Mutations at the interface of an antibody Fv with an McjB C-terminal domain-containing protein

The binder covers a surface built from helix, strand and loop segments of a microcin J25-processing protein McjB C-terminal domain-containing protein from Actinomycetes. The site includes a hydrophobic loop of methionine, proline and phenylalanine, a neighbouring nonpolar patch, and a more polar stretch with acidic side chains. All structures and binding outcomes described here are computed, not measured.

Target sequence: MNRPLDAARPRLSPRRRLPARTAVAAACLLARLSPRHLRAVLSLLRRGARPATHDQALAARRDVTATSTLCAGRYCLQRSLAVVLLCRLRGTWPAWCTGVRMPPFAAHAWVEVDGRPVGEPEDVATYHVLITVPPK

Starting antibody Fv: VH: EVQLVESGGGLVQPGRSLRLSCTTSGFTFSLFGMSWFRQAPGKGLEWVGFIDTESYGSTAEYAAFVKGRFTISRDDSRSIAYLQMTSLKPEDTAVYYCSRLLDPKTGNQYWGQGTLVTVSS VL: DILMTQTPLSLSVTPGQPASISCKSSQSLLYWELLNPLYWYLQKPGQSPQLLIYEASKRASGVPERFSGSGSGTDFTLKIRRVEAEDVGVYYCMQVLQTPLTFGQGTKVEIK

Predicted structure:
């Protein structure tokens, strides 16, 4: 039996939708940066933010996927960046992570709170982290 | 204690089929992809294929030499990976190993002790 | 397919002396300017392969510090600072960047 349509995200209010769209647009630009530049930019952007709670990061993730088909799908780098940027707009910062697993090779990007991936399948724990930008 | 135990090897005639099992314990099997490797007597190591986790659709990939003849599957409820071999050839004679995806938290990758498959008339 | 070439194919070492094994790939393994997905294995006589080094330079759990890996791109080296009798066996490099996963031919290390 197929899952009911409530897996689709409800429409966000304009007050939630605009910041999420802005974060997605900025994330798409940041995703073009080299890993060195991306780490540097994110390290700068996290300044002054409080550590996010799991609920805050998950809410941001849900808002991002509700406003962008790209971020609801296979574009994990853009999704993870949009989540962290949206959290930043809300005054918080989750840990941003990217990593790999092998064999076979796969790359992924996600956010964590207290070492726990947010909104990810359990097997994300088997990824080797390449870069993390944690809260201060 | 993590353990991987291959079984099901033996002597078979060319053209026949054989199913190998990799029985695992000591870790959460459903979180890891599993690879099969082989080593012909006196020769080097060769990758046979792998099967991914359910999060990746339990999809499998194979080396070119075995594609179409071998099928890799997994049973997460029993923590077993399988290698179904059909249309066996003498060049498939080897010790077959299963191996778990590396766990980055421990820096460990585990291999079984291997099971010998001999394909001969 | 990525071809992996090991040199030498055989190595005789006096105990306590260093050993060095080279592994070259037919194309760069460097991922995202950071990662070289290259593994080193030792297969001792009569045993299953055991992982020594992952990601070109990281020692697997329980591997003695005398083993080290280095290199990037296409050229990789495994070094044993002081070879011990228990280090005999066949050493393999393997690239894990893309399928099919491919091994070097192996380097047999013996004690003189």

Binder residues carry the prefix H: for the heavy chain or L: for the light chain, and residues without a prefix belong to the target. Numbering is sequential along each chain and follows no antibody scheme.

In the starting model, CDR-H3 and the light chain surround the loop from Met102 to Phe105. CDR-L1 also covers Pro35, Val100, Leu130 and Ile131, while CDR-H2 makes polar contacts with Arg101 and Asp123. Each round is compared with the reference, the best design so far, which is initially the starting Fv.

Round 1 evaluates H:S55R+L:L97H, and the result is a looser predicted binder than the reference. H:Ser55 hydrogen-bonds to Asp123. Arginine forms a salt bridge there instead, but it also brings a positive charge near Arg3, and the hydrogen bond from H:Thr53 to Asp123 disappears. L:His97 only grazes Phe105, against which the leucine packs. Either mutation could account for the loss.

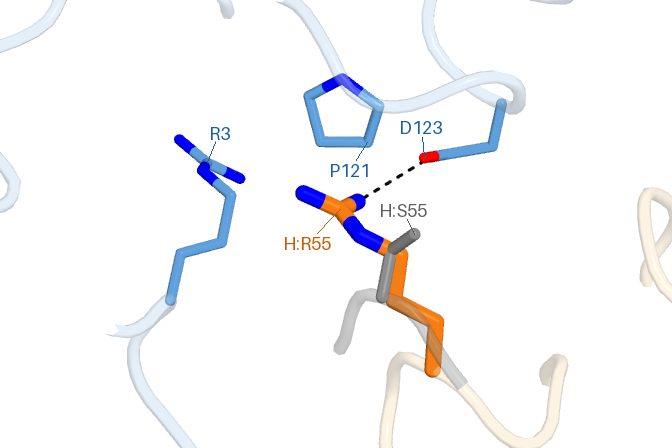
H:S55R is shown with Arg3, Pro121 and Asp123, with the old side chain in gray, the new one in orange and the target residues in blue. These views use one predicted model apiece and draw its polar contacts as dashes; some don't hold up in repeat predictions, and the text doesn't count them.

Round 2 models H:L31E+L:L34D, which appears to impair predicted binding. H:Leu31 rests against Glu122 and Asp123, and glutamate in its place sets a like charge beside Glu122. L:Leu34 contacts Pro35 and Ile131, whereas aspartate finds no stable partner. Charge repulsion and lost hydrophobic packing are both plausible costs.

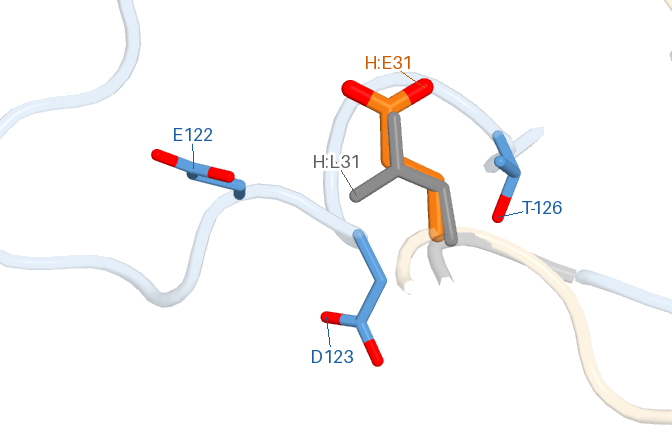
H:L31E is shown with target residues Glu122, Asp123 and Thr126.

Once H:D52P+L:L97N is made in round 3, the computed interaction is undermined. Proline cannot keep the salt bridge between H:Asp52 and Arg101, and it may also constrain the CDR-H2 backbone. L:Asn97, like the histidine before it, scarcely reaches Phe105. This is consistent with a preference for a nonpolar side chain there, although neither substitution is tested alone.

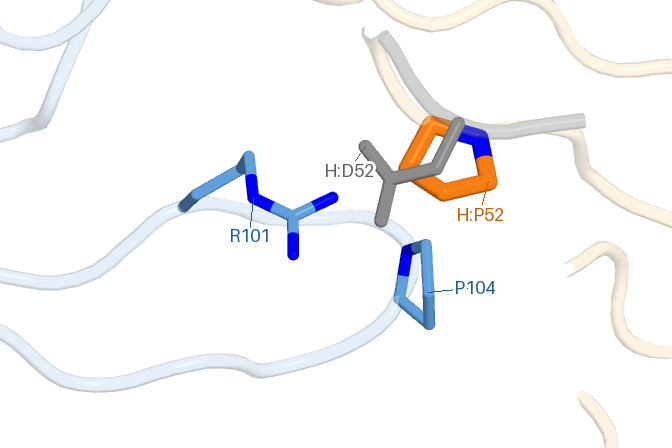
H:D52P is shown beside Arg101 and Pro104 of the target.

With H:T53N in round 4, the binder is expected to bind about as tightly as the reference. Asparagine keeps the threonine's hydrogen bond to Asp123 and adds some packing against the same residue. Either small polar side chain seems to suit this acidic partner, and the reference is unchanged.

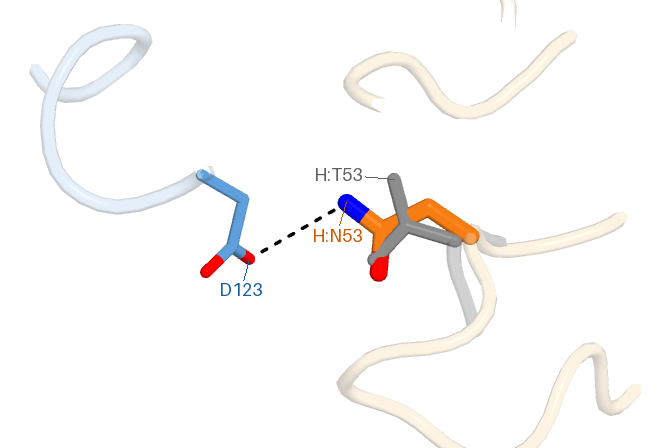
H:T53N is shown next to target Asp123.

Engineered into the reference in round 5, H:P104T roughly preserves predicted binding. H:Pro104 lies across Thr126, Tyr127 and His128, while threonine touches only His128. The proline's wider footprint therefore seems dispensable, but the mutation offers no advantage and is not kept.

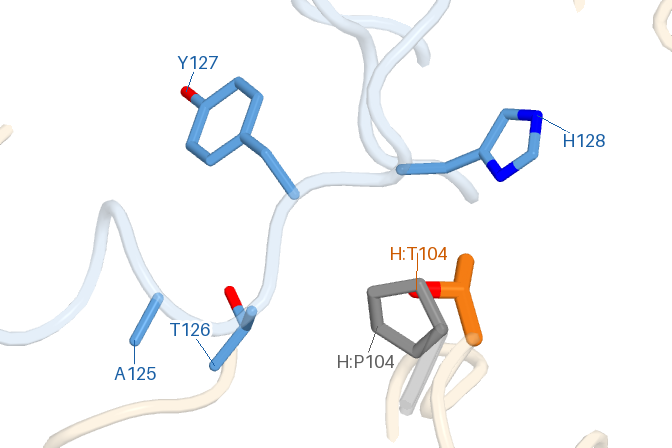
H:P104T is shown with the target segment from Ala125 to His128.

Round 6 tests L:Y31H+L:L34Y, and the resulting binder is predicted to be looser. L:Tyr31 spans Val100, Phe105, Ala107 and Leu130, of which the smaller, more polar histidine retains only Phe105. L:Tyr34 keeps the leucine's contact with Ile131 but loses Pro35, and neighbouring CDR-L1 residues also give up contacts. Thinner coverage of the nonpolar patch is the likely cause, with the share of each mutation unresolved.

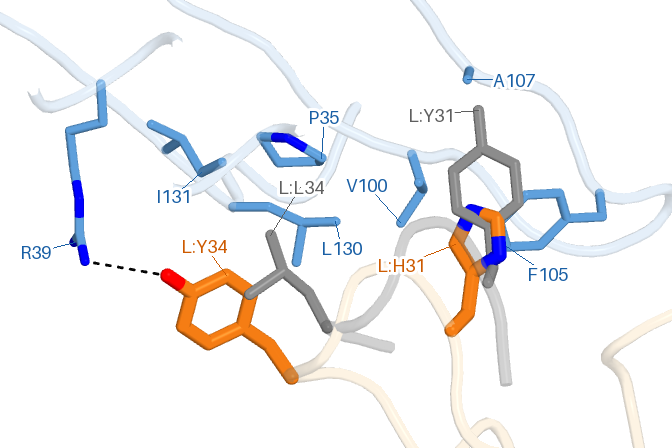
L:Y31H+L:L34Y is shown with target residues including Pro35, Val100, Phe105, Leu130 and Ile131.

In round 7, H:S55T+H:L101I appears to leave modelled binding essentially unaffected. Threonine retains the serine's hydroxyl group, its hydrogen bond to Asp123 and its contact with Pro121. H:Leu101 packs against Arg101, Met102 and Pro103, whereas isoleucine here reaches only Pro103. These conservative changes are tolerated together, and neither is carried forward.

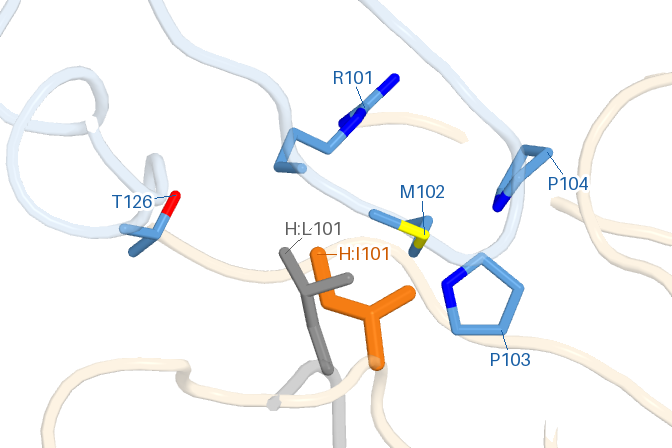
H:L101I is shown with target residues Arg101 to Pro104 and Thr126.

After H:L31K+L:E33D is introduced in round 8, the predicted interaction is weakened. Lysine might seem a natural partner for Glu122 and Asp123, yet it forms no salt bridge and trades the leucine's packing for glancing contact with Asp123 and Thr126. Shortening L:Glu33 to aspartate removes its contact with Pro35. Lost packing at either site could explain the result.

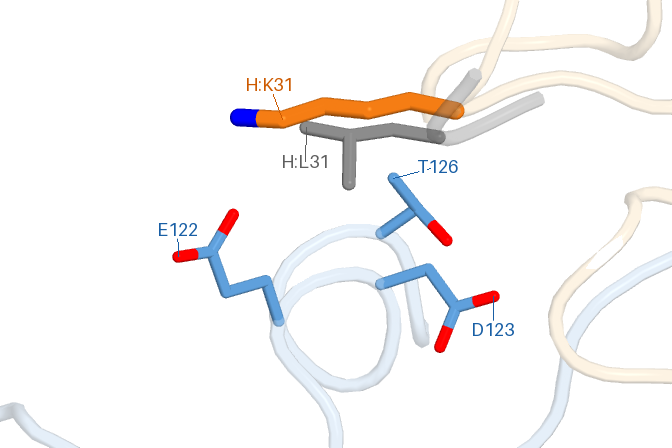
H:L31K is shown near Glu122, Asp123 and Thr126 of the target.

With H:L31Y+H:L101I in round 9, binding is expected to be about as tight as before. Tyrosine keeps the packing against Glu122 and Asp123 and adds a hydrogen bond to Glu122. H:Ile101 this time retains all of the leucine's partners, so its narrower reach in round 7 is not a fixed property. The added hydrogen bond brings no evident net gain, and the starting Fv remains the reference.

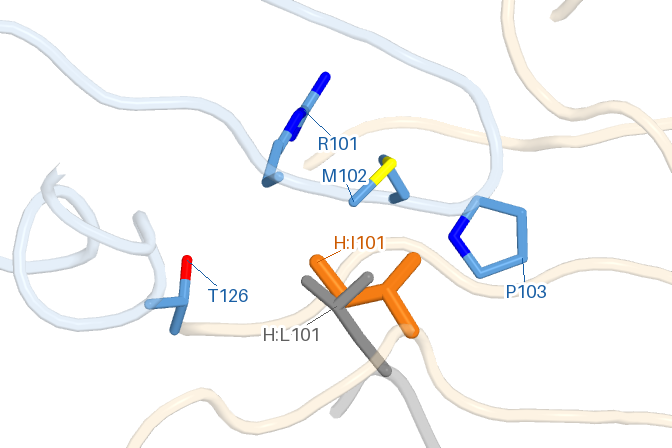
H:L101I is shown with target residues Arg101, Met102, Pro103 and Thr126.

Built into the reference in round 10, H:L101Q+L:V96T tightens predicted binding. Of the leucine's partners, H:Gln101 keeps only Met102. L:Thr96 packs against Met102 and Pro103 as valine does, and its backbone gains a hydrogen bond to the backbone of Phe105. L:Met94 and L:Thr99 also come into contact with Pro103 and Pro104, respectively. The target loop may sit better against CDR-L3, but this round cannot assign the gain to one mutation. The double mutant becomes the reference.

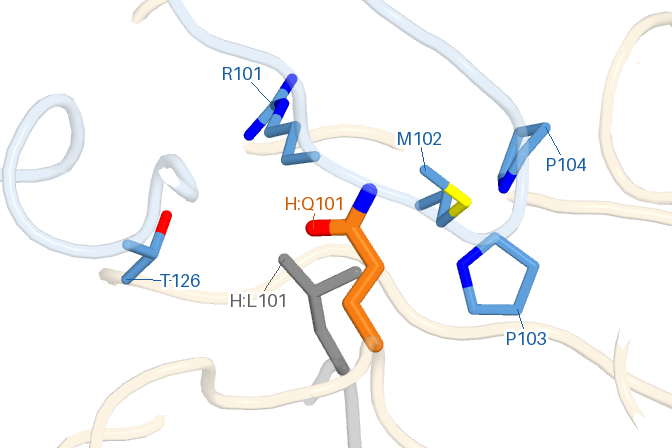
H:L101Q is shown alongside target residues Arg101 to Pro104 and Thr126.

Round 11 evaluates H:T53N+L:L35I, and the result is a tighter predicted binder than the new reference. H:Asn53 again keeps the hydrogen bond to Asp123 and packs against it. L:Leu35 touches Val100 in the reference, whereas isoleucine touches Leu130. Elsewhere, H:Gln101 gains a hydrogen bond to Arg101 and shifts its packing from Met102 to Pro103, while L:Thr96 loses its backbone hydrogen bond. Because H:T53N alone is neutral in round 4, L:L35I is the likelier contributor, although the background now differs. Both mutations are carried forward.

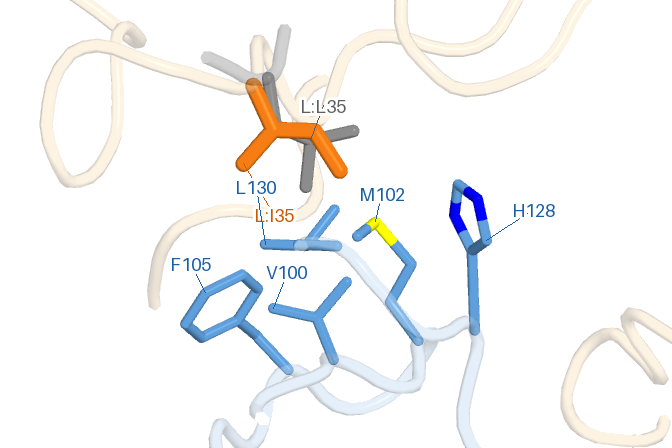
L:L35I is shown among target residues Val100, Met102, Phe105, His128 and Leu130.

Round 12 models H:Y56D+H:L102A, which appears to leave predicted binding about the same. H:Tyr56 packs against the target's N-terminal residues, Arg101 and Ala106, and hydrogen-bonds to Arg3 and Tyr127. Aspartate exchanges all of this for a salt bridge with Arg101, which may compensate despite the like charge of nearby Asp123. H:Ala102 keeps the leucine's backbone hydrogen bond to Met102, an interaction that does not involve the side chain. The reference stands.

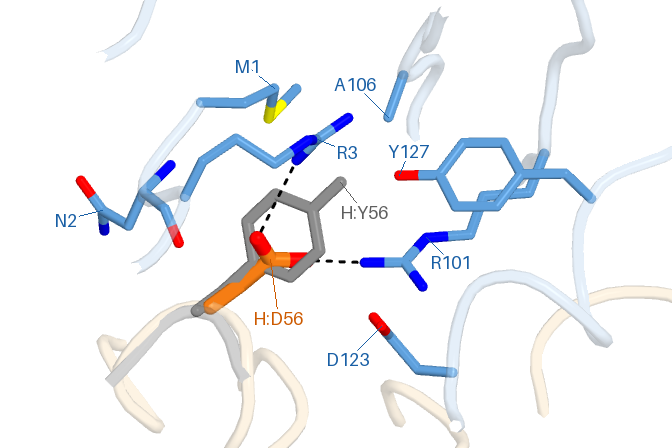
H:Y56D is shown with target residues Met1 to Arg3, Arg101, Ala106, Asp123 and Tyr127.

Once H:Y56F+L:L34P is made in round 13, the computed interaction is severely undermined. The binder cannot be placed reliably on the target, so there are no new contacts to explain the result. Phenylalanine lacks the tyrosine's hydrogen-bonding hydroxyl, and proline replaces a leucine that covers Pro35, Leu130 and Ile131. Since round 12 tolerates a more drastic replacement of H:Tyr56, distortion of CDR-L1 by proline is the more plausible cause, though it is unproven. Neither mutation is kept.

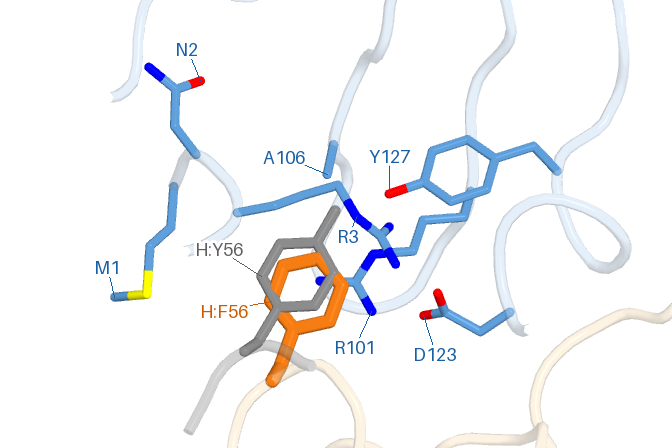
H:Y56F is shown with target residues including Arg3, Arg101, Ala106 and Tyr127.

With L:T96V in round 14, the binder is expected to bind more tightly. The restored valine contacts Met102 and Pro103 just as threonine does, so the local contacts do not explain the gain. A methyl group may suit these nonpolar partners better than a hydroxyl, and H:Asp52 also picks up contact with Pro104. The reversion is kept. It suggests that the gain in round 10 comes from H:L101Q, although the intervening mutations leave this uncertain.

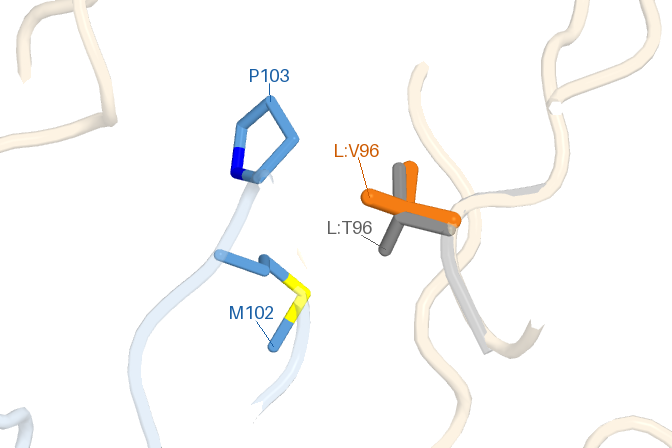
L:T96V is shown beside target residues Met102 and Pro103.

The best design overall is that of round 14, which differs from the start by H:T53N+H:L101Q+L:L35I. Its predicted binding is far better than that of the starting Fv, and its interface is modelled with confidence.

Final sequence: VH: EVQLVESGGGLVQPGRSLRLSCTTSGFTFSLFGMSWFRQAPGKGLEWVGFIDNESYGSTAEYAAFVKGRFTISRDDSRSIAYLQMTSLKPEDTAVYYCSRQLDPKTGNQYWGQGTLVTVSS VL: DILMTQTPLSLSVTPGQPASISCKSSQSLLYWELINPLYWYLQKPGQSPQLLIYEASKRASGVPERFSGSGSGTDFTLKIRRVEAEDVGVYYCMQVLQTPLTFGQGTKVEIK

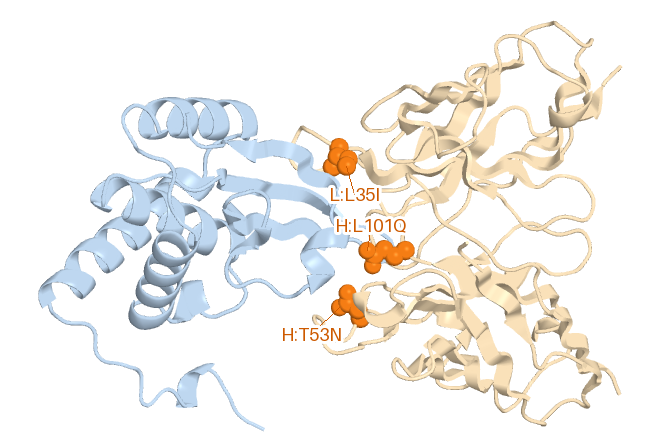
The whole final complex is shown with the target in pale blue, the binder in pale orange and the side chains that differ from the start as orange spheres.

The predictions favor a binder that covers the target's nonpolar surface with aromatic and aliphatic side chains. L:Tyr31, L:Trp32, L:Leu34 and L:Ile35 cover the region around Pro35, Val100, Leu130 and Ile131, while L:Val96, L:Leu97 and H:Phe50 enclose the loop from Met102 to Phe105. L:Tyr39 and the backbone of H:Leu102 hydrogen-bond to that loop's backbone. On the polar side, the favored arrangement gives Arg101 a carboxylate at H:Asp52 and a neutral amide at H:Gln101, and gives Asp123 small hydrogen-bond donors at H:Asn53 and H:Ser55. There appears to be some freedom in the side chains at H:Tyr56, H:Leu102 and H:Pro104.

The changes that the predictions disfavor all come from paired mutations, so each is a caution rather than a rule. They include a charge of either sign in place of H:Leu31, arginine for H:Ser55, proline for H:Asp52, shorter side chains at L:Tyr31 or L:Glu33, and polar replacements for L:Leu97. The most consistent warning concerns L:Leu34, where every design carrying aspartate, tyrosine or proline is predicted to bind less tightly.